Designing an antibody against a DUF86 domain-containing protein

The target is a bacterial DUF86 domain-containing protein: MDFAAFRSEPKTIAAVERKLQVISEAAVRLGTQADVLCPGLPWHNIRGIGNWLRHQYDRVDIETLWNTVTDDLPPLKVAVDRALNTPPPA

The starting antibody Fv, numbered sequentially along each chain, is: VH: EVQLVESGGGLVQPGGSLRLSCAASGFTLGRYDMSWVRQAPGKGLEWVATIRAITGRTYYLDSVKGRFTISRDSSKNTLYLQMNSLRAEDTAVYYCAPSTGNRYSYWGQGTLVTVSS VL: DIQMTQSPSSLSASVGDRVTITCKASQNVDIRLAWYQQKPGKAPKTLIYLASDLHTGVPSRFSGSGSGTDFTLTISSLQPEDFATYFCLQSNSHPYTFGQGTKVEIK

Computed backbone of the complex, before any changes:
Amino acid sequence: MDFAAFRSEPKTIAAVERKLQVISEAAVRLGTQADVLCPGLPWHNIRGIGNWLRHQYDRVDIETLWNTVTDDLPPLKVAVDRALNTPPPA
Amino acid sequence: EVQLVESGGGLVQPGGSLRLSCAASGFTLGRYDMSWVRQAPGKGLEWVATIRAITGRTYYLDSVKGRFTISRDSSKNTLYLQMNSLRAEDTAVYYCAPSTGNRYSYWGQGTLVTVSS
Amino acid sequence: DIQMTQSPSSLSASVGDRVTITCKASQNVDIRLAWYQQKPGKAPKTLIYLASDLHTGVPSRFSGSGSGTDFTLTISSLQPEDFATYFCLQSNSHPYTFGQGTKVEIK
């Protein structure tokens, strides 16, 4: 899917926003354990994505959302999934 | 009214450092990807650096990578460019602007950086 | 890197003329193309974003079209305040790149 198509697809935009929220919520639940498990990722910003999404009077800037999803999100999702599948220390 | 005001430019010797500031009003800077763009005297426009709104990830023109750092302070609604190891070819007017096209795609008046002995 | 090539590099026109400026990308940039106007000693002014969306306060005589690699800025009836240099910018891929500019001069 290209940007022009994404811009005109409200269901796809909503699905992306929900995926970002889920990643953010997982990062919040991991807390500082995420920083220990995957140092160097922007966990502060990741934990804040939910607040970023919720504080809109209008729709999120679609191009900003697209850039995040296409460039930044794939490695972030891998890191969060990895952290969630790692048992906490005893 | 949307306004962007760049400051911090000046005359500096090669190898020196400057920090540029871009104060935003009329919109929340942290909601948008933000960039620095420069224009050497009598030349075209050149993108320098971007900071992503959501992730805070940063991107740089190859020739400035390792020397320049883009950052922002949400509490001051201000974008920064820390420029180290300055070279003569960095001489330009520096502008800040949202990285992408949107209703807040305004430009400031720019701040001049001159690097010469 | 995506190269943006503007045509023509300069043109001379009279008030009331229809002016067309093109911008070609070396690779697909979707609709992520903007047009700017710059007068000597001044900051750029945004005219068009996302190939065809008119920025706030820009007169309707300005329009943009195109997608992919071929883009056009049109001024339907040139006015005295439109004599300036015009730039395109692709924001599809880093590094973001500008066209070299098109100077529109009085005939």

Nothing here is measured: every structure and every effect on binding is a model's prediction.

Heavy R52, in CDR-H2, forms salt bridges with target D71 and D72 and touches N67, while light L50 rests on target F3. Is heavy R52→K with light L50→F bad news for binding? Yes, predicted binding falls, and the starting design remains the incumbent. No reliable complex emerges, and either mutation could be responsible.

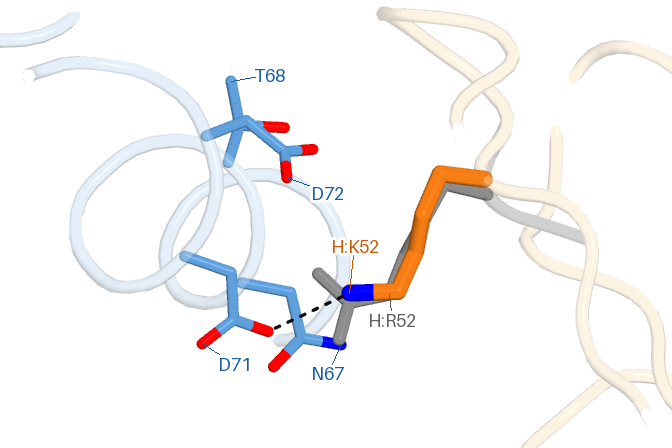
Heavy R52→K beside target N67, T68, D71 and D72, with the old side chain gray, the new one orange and the target blue. Throughout, dashed lines are the polar contacts of just the one model drawn; only those that persist from model to model count as bonds in the text.

Heavy G30 hydrogen-bonds through its backbone to target W52, and heavy R57 binds target D72 and the backbone of D71. Do heavy G30→S and R57→K improve binding? No, it is predicted to stay about the same, so neither is kept. Serine preserves the backbone bond, while lysine merely touches D72. New bonds from heavy R31 and R103 to target D58 may offset the loss.

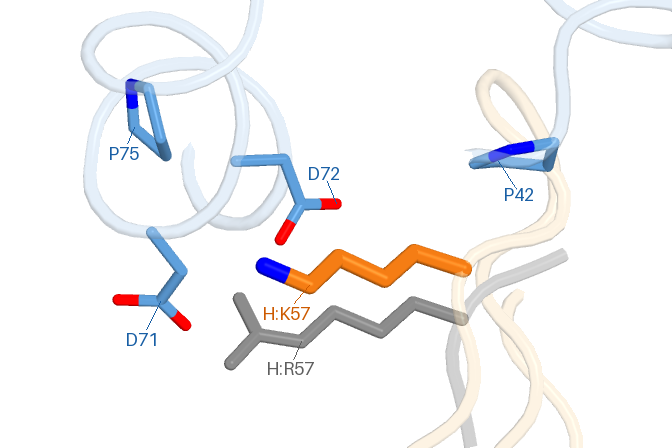
Heavy R57→K near target P42, D71 and D72.

Heavy T55 and Y59 both hydrogen-bond to target D72. With heavy T55→Y and Y59→H, does the antibody become less sticky? No, it is modelled as about equally sticky, and the incumbent stays. Both bonds disappear, but the new tyrosine spreads across target P42, I46, D72 and L76, perhaps making up in buried surface what is lost in polar contact.

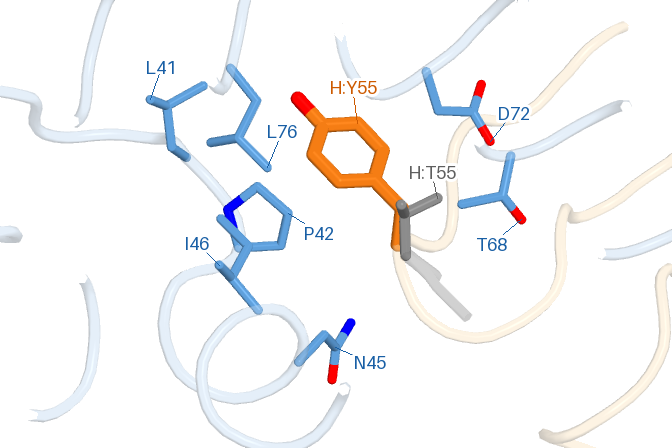
Heavy T55→Y among target P42, N45, I46, D72 and L76.

Light R32, in CDR-L1, lies against target F3, forms a salt bridge with E63 and hydrogen-bonds to N67. How does light R32→N affect binding? Negatively, the prediction says, and the mutation is dropped. The antibody has no dependable placement; asparagine is probably too short and polar to cover F3 and E63.

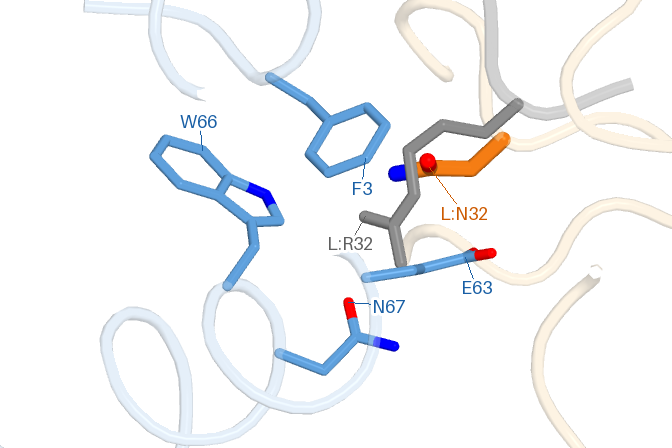
Light R32→N near target F3, E63 and N67.

Heavy I54 nestles among target I49, W52, T64, L65 and T68. Does heavy I54→N spell trouble? Yes, predicted binding is far worse, so isoleucine stays. No convincing complex forms, plausibly because an amide sheds water at a cost that this largely hydrophobic pocket cannot repay.

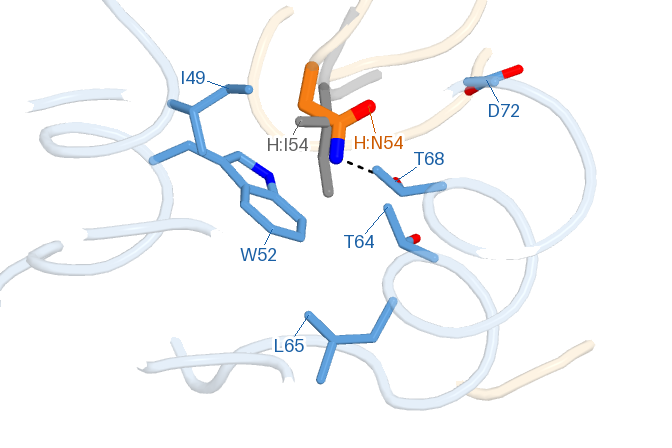
Heavy I54→N amid target I49, W52, T64, L65 and T68.

Heavy G30 reaches target W52 only through its backbone. Does heavy G30→T make the antibody bind better? No, computed binding is about the same, and the incumbent stands. Threonine keeps that bond, as serine did, and adds no contact, suggesting that a small side chain here matters little.

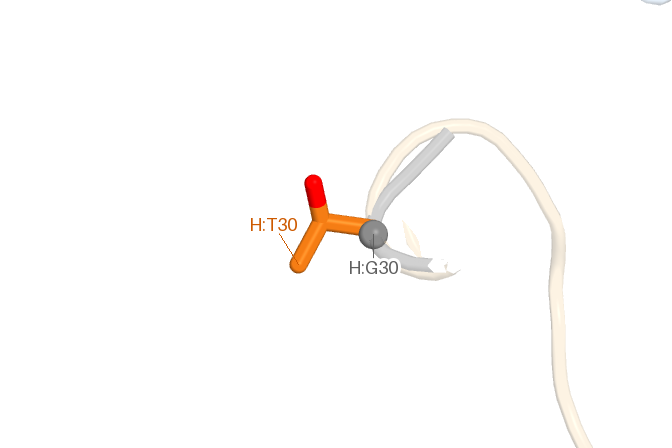
Heavy G30→T, with no target residue close enough to be drawn.

Heavy T55 sits against target D72 and hydrogen-bonds to it. Does heavy T55→H loosen the grip? Yes, the predicted grip is far weaker, and histidine is discarded. There is no trustworthy structure to explain why. Bulk alone seems insufficient, since tyrosine was tolerated here alongside Y59→H.

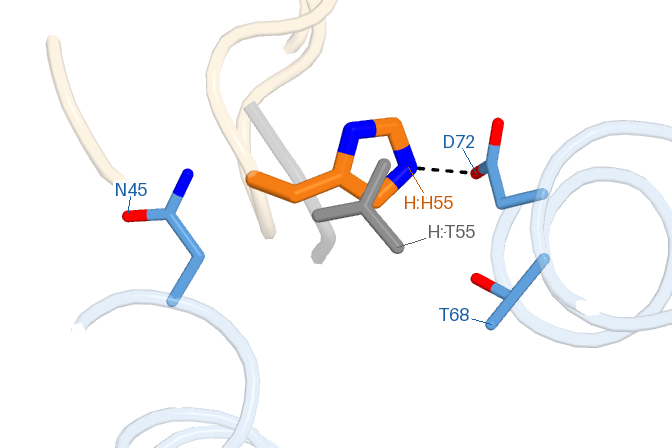
Heavy T55→H near target N45, T68 and D72.

Light H94, in CDR-L3, has no lasting contact with the target. What does light H94→K do to binding? It helps, according to the model, and this design becomes the incumbent. Lysine forms a salt bridge with target D71, while heavy R52 shifts its packing toward D72. A long, positive side chain probably lets an idle position reach this acidic patch.

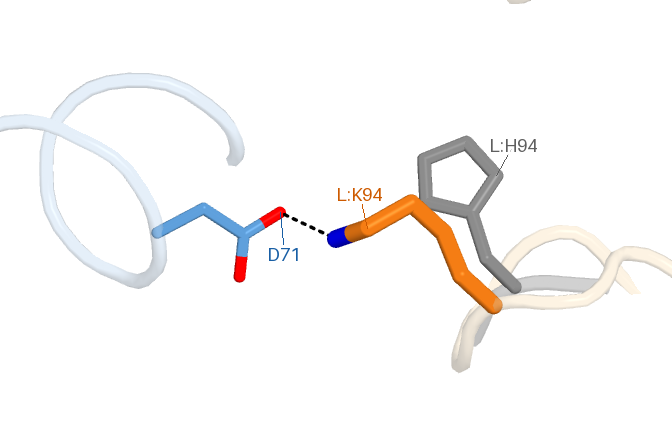
Light H94→K with target D71.

In the new incumbent, heavy I54 fills its pocket as far as target L20, and the backbone of heavy G101, in CDR-H3, bonds to target E63. Is heavy I54→Y with G101→K bad news? Yes, expected binding is far worse, and both are dropped. Tyrosine touches only W52, apparently too large to enter the pocket, and lysine lands near the like charge of target R7. Either could do the damage.

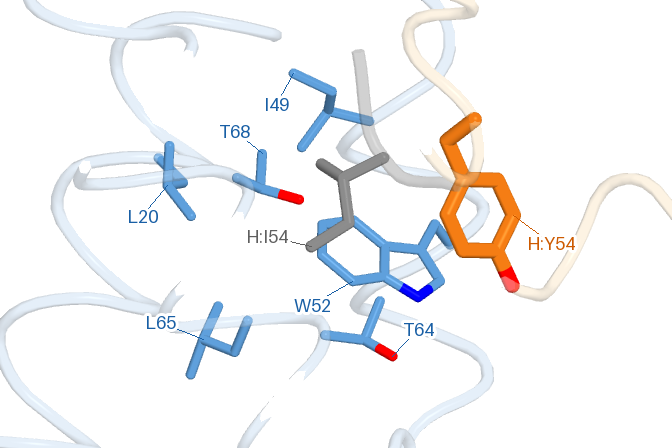
Heavy I54→Y by target L20, I49, W52, T64, L65 and T68.

Light R32 still touches target F3 and makes polar bonds to E63 and N67. Does light R32→M strengthen binding? Yes, predicted binding rises, and methionine joins light K94 in the incumbent. It gives up the polar bonds but still lies against F3 and E63. CDR-H3 adjusts too, with heavy T100 now bonding to target T64 and heavy G101 to target D61. Taken with the asparagine result, this suggests that the site values long, nonpolar reach over charge.

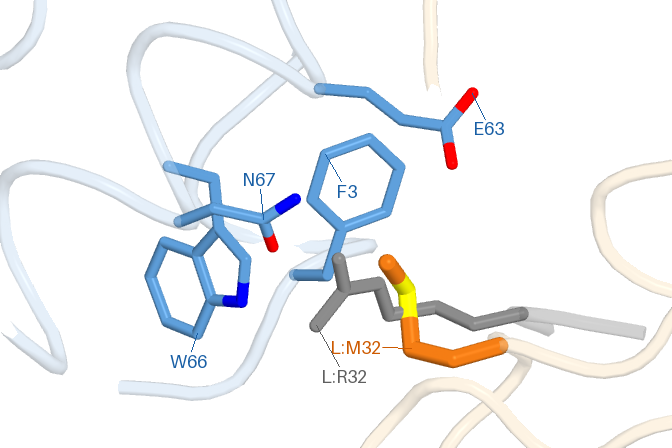
Light R32→M near target F3, E63, W66 and N67.

Heavy G56, in CDR-H2, only grazes target P42 and N45. Is the antibody less sticky with heavy G56→P? Yes, far less in the prediction, so glycine remains. No firm binding position is found. Proline restricts the backbone and may distort the loop that presents heavy I54, T55 and R57.

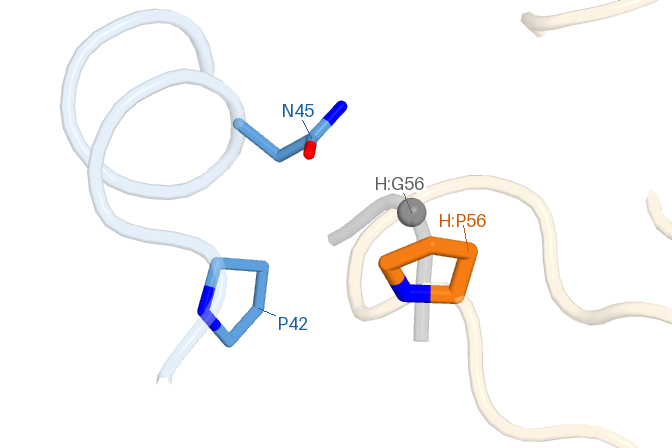
Heavy G56→P beside target P42 and N45.

Heavy R52 now lies along target N67, T68, D71 and D72, with salt bridges to the aspartates. How does binding respond to heavy R52→P? Very badly, as modelled, and the incumbent is unchanged. The complex cannot be placed with confidence. Proline probably lacks the reach to cover this surface and may also bend the loop.

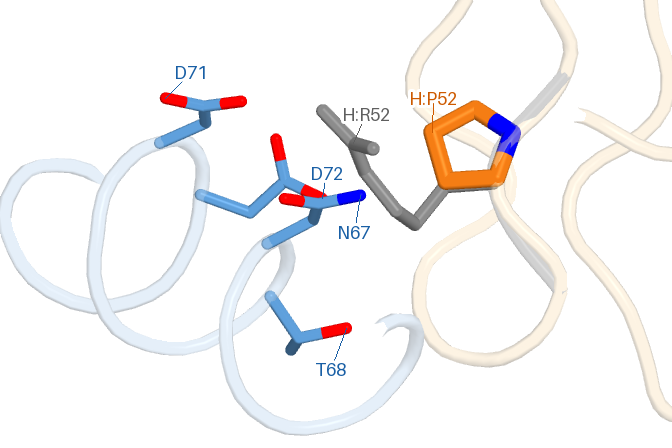
Heavy R52→P near target N67, T68, D71 and D72.

Heavy R52 thus still holds those aspartates, while light Y49, in the framework, makes no regular target contact. Does heavy R52→Y with light Y49→W hurt binding? No, it is predicted to help, and both enter the incumbent. Tyrosine covers the same residues as arginine and hydrogen-bonds to target D71, while tryptophan touches and hydrogen-bonds to target E63. The credit cannot be divided, but a positive charge at heavy 52 appears dispensable, at least with light K94 also pairing with D71.

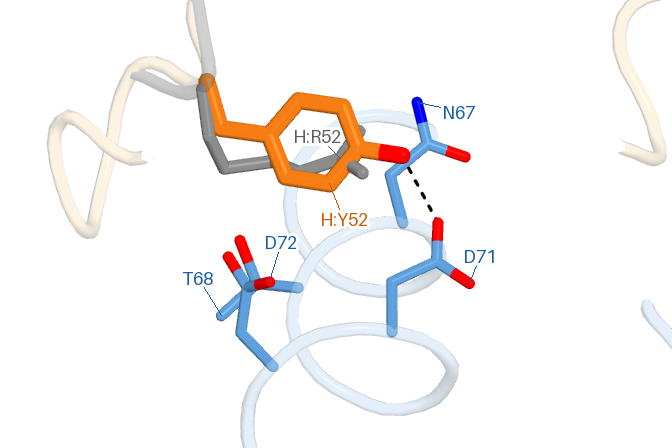
Heavy R52→Y along target N67, T68, D71 and D72.

Heavy R31, in CDR-H1, leans on target Q56, and heavy I54 occupies the hydrophobic pocket. Do heavy R31→N and I54→N give tighter binding? No, computed binding is far worse, and neither is kept. No credible complex results. I54→N had a similar effect alone, so it probably suffices to explain this one.

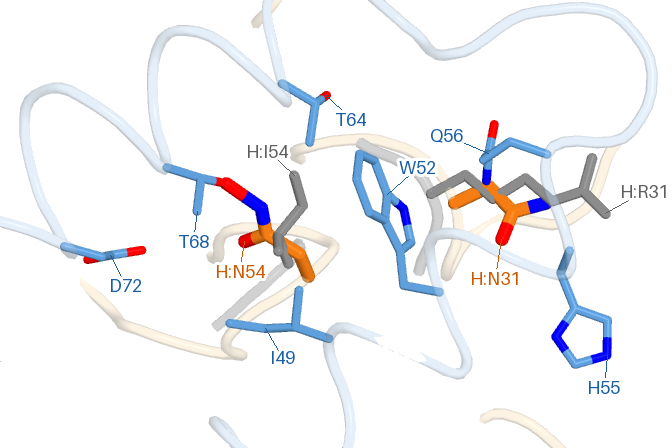
Heavy I54→N and R31→N near target I49, W52, Q56, T64 and T68.

Heavy R31 has target Q56 as its only steady partner. Does heavy R31→K cost any stickiness? No, the two are predicted to be about equally sticky, and arginine stays. Lysine rests on Q56 in the same way, so either long side chain seems adequate.

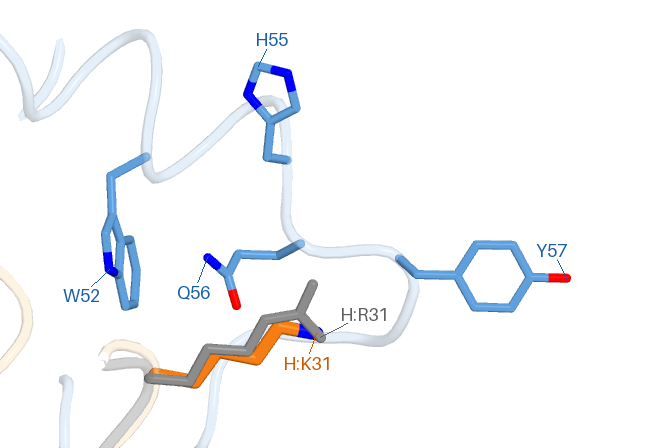
Heavy R31→K near target W52, H55, Q56 and Y57.

Heavy Y59 hydrogen-bonds to target D72. How is binding affected by heavy Y59→H alone? Negatively, in the model, so tyrosine is retained. Histidine only brushes D72 and is probably too short to keep the bond. Its earlier pairing with T55→Y may have masked this cost, though the rest of the antibody also differed then.

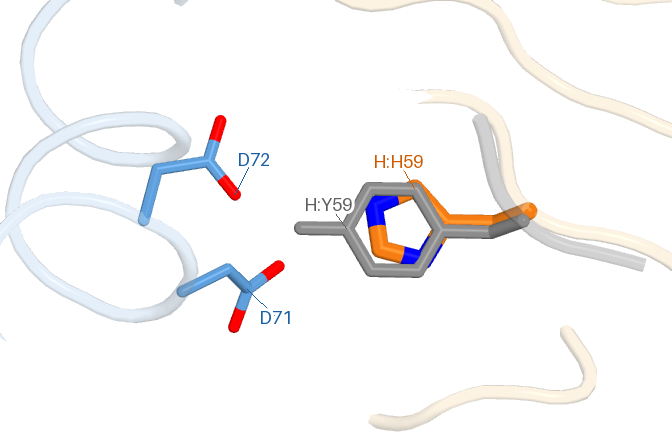
Heavy Y59→H near target D71 and D72.

The best design overall carries heavy R52→Y with light R32→M, Y49→W and H94→K. It is predicted to bind far better than the start, through a confidently modelled interface.

Its sequence is: VH: EVQLVESGGGLVQPGGSLRLSCAASGFTLGRYDMSWVRQAPGKGLEWVATIYAITGRTYYLDSVKGRFTISRDSSKNTLYLQMNSLRAEDTAVYYCAPSTGNRYSYWGQGTLVTVSS VL: DIQMTQSPSSLSASVGDRVTITCKASQNVDIMLAWYQQKPGKAPKTLIWLASDLHTGVPSRFSGSGSGTDFTLTISSLQPEDFATYFCLQSNSKPYTFGQGTKVEIK

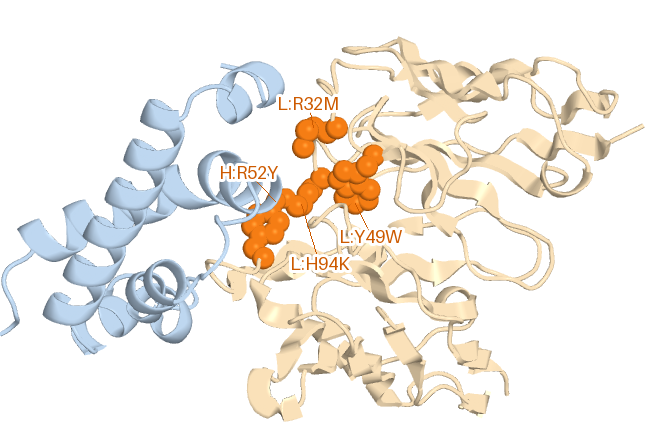
The final complex, with the target pale blue, the antibody pale orange and the side chains that differ from the start as orange spheres.

The predictions favor a hydrophobic anchor, isoleucine at heavy 54, in the pocket formed by target I49, W52, T64, L65 and T68. Around target D71 and D72, they favor hydrogen-bond donors and positive charges of suitable reach: heavy Y52, T55, R57 and Y59, and light K94. Target F3 and E63 suit a long nonpolar side chain at light 32, with tryptophan at light 49 supplying a bond to E63, although that mutation was never tried without heavy R52→Y. Heavy 30 tolerates small side chains, and heavy 31 accepts arginine or lysine.

The predictions argue against asparagine at heavy 54 or light 32, proline at heavy 52 or 56, and histidine alone at heavy 55 or 59. Tyrosine at heavy 54 and lysine at heavy 101, near target R7, are also suspect, though they were tried only together.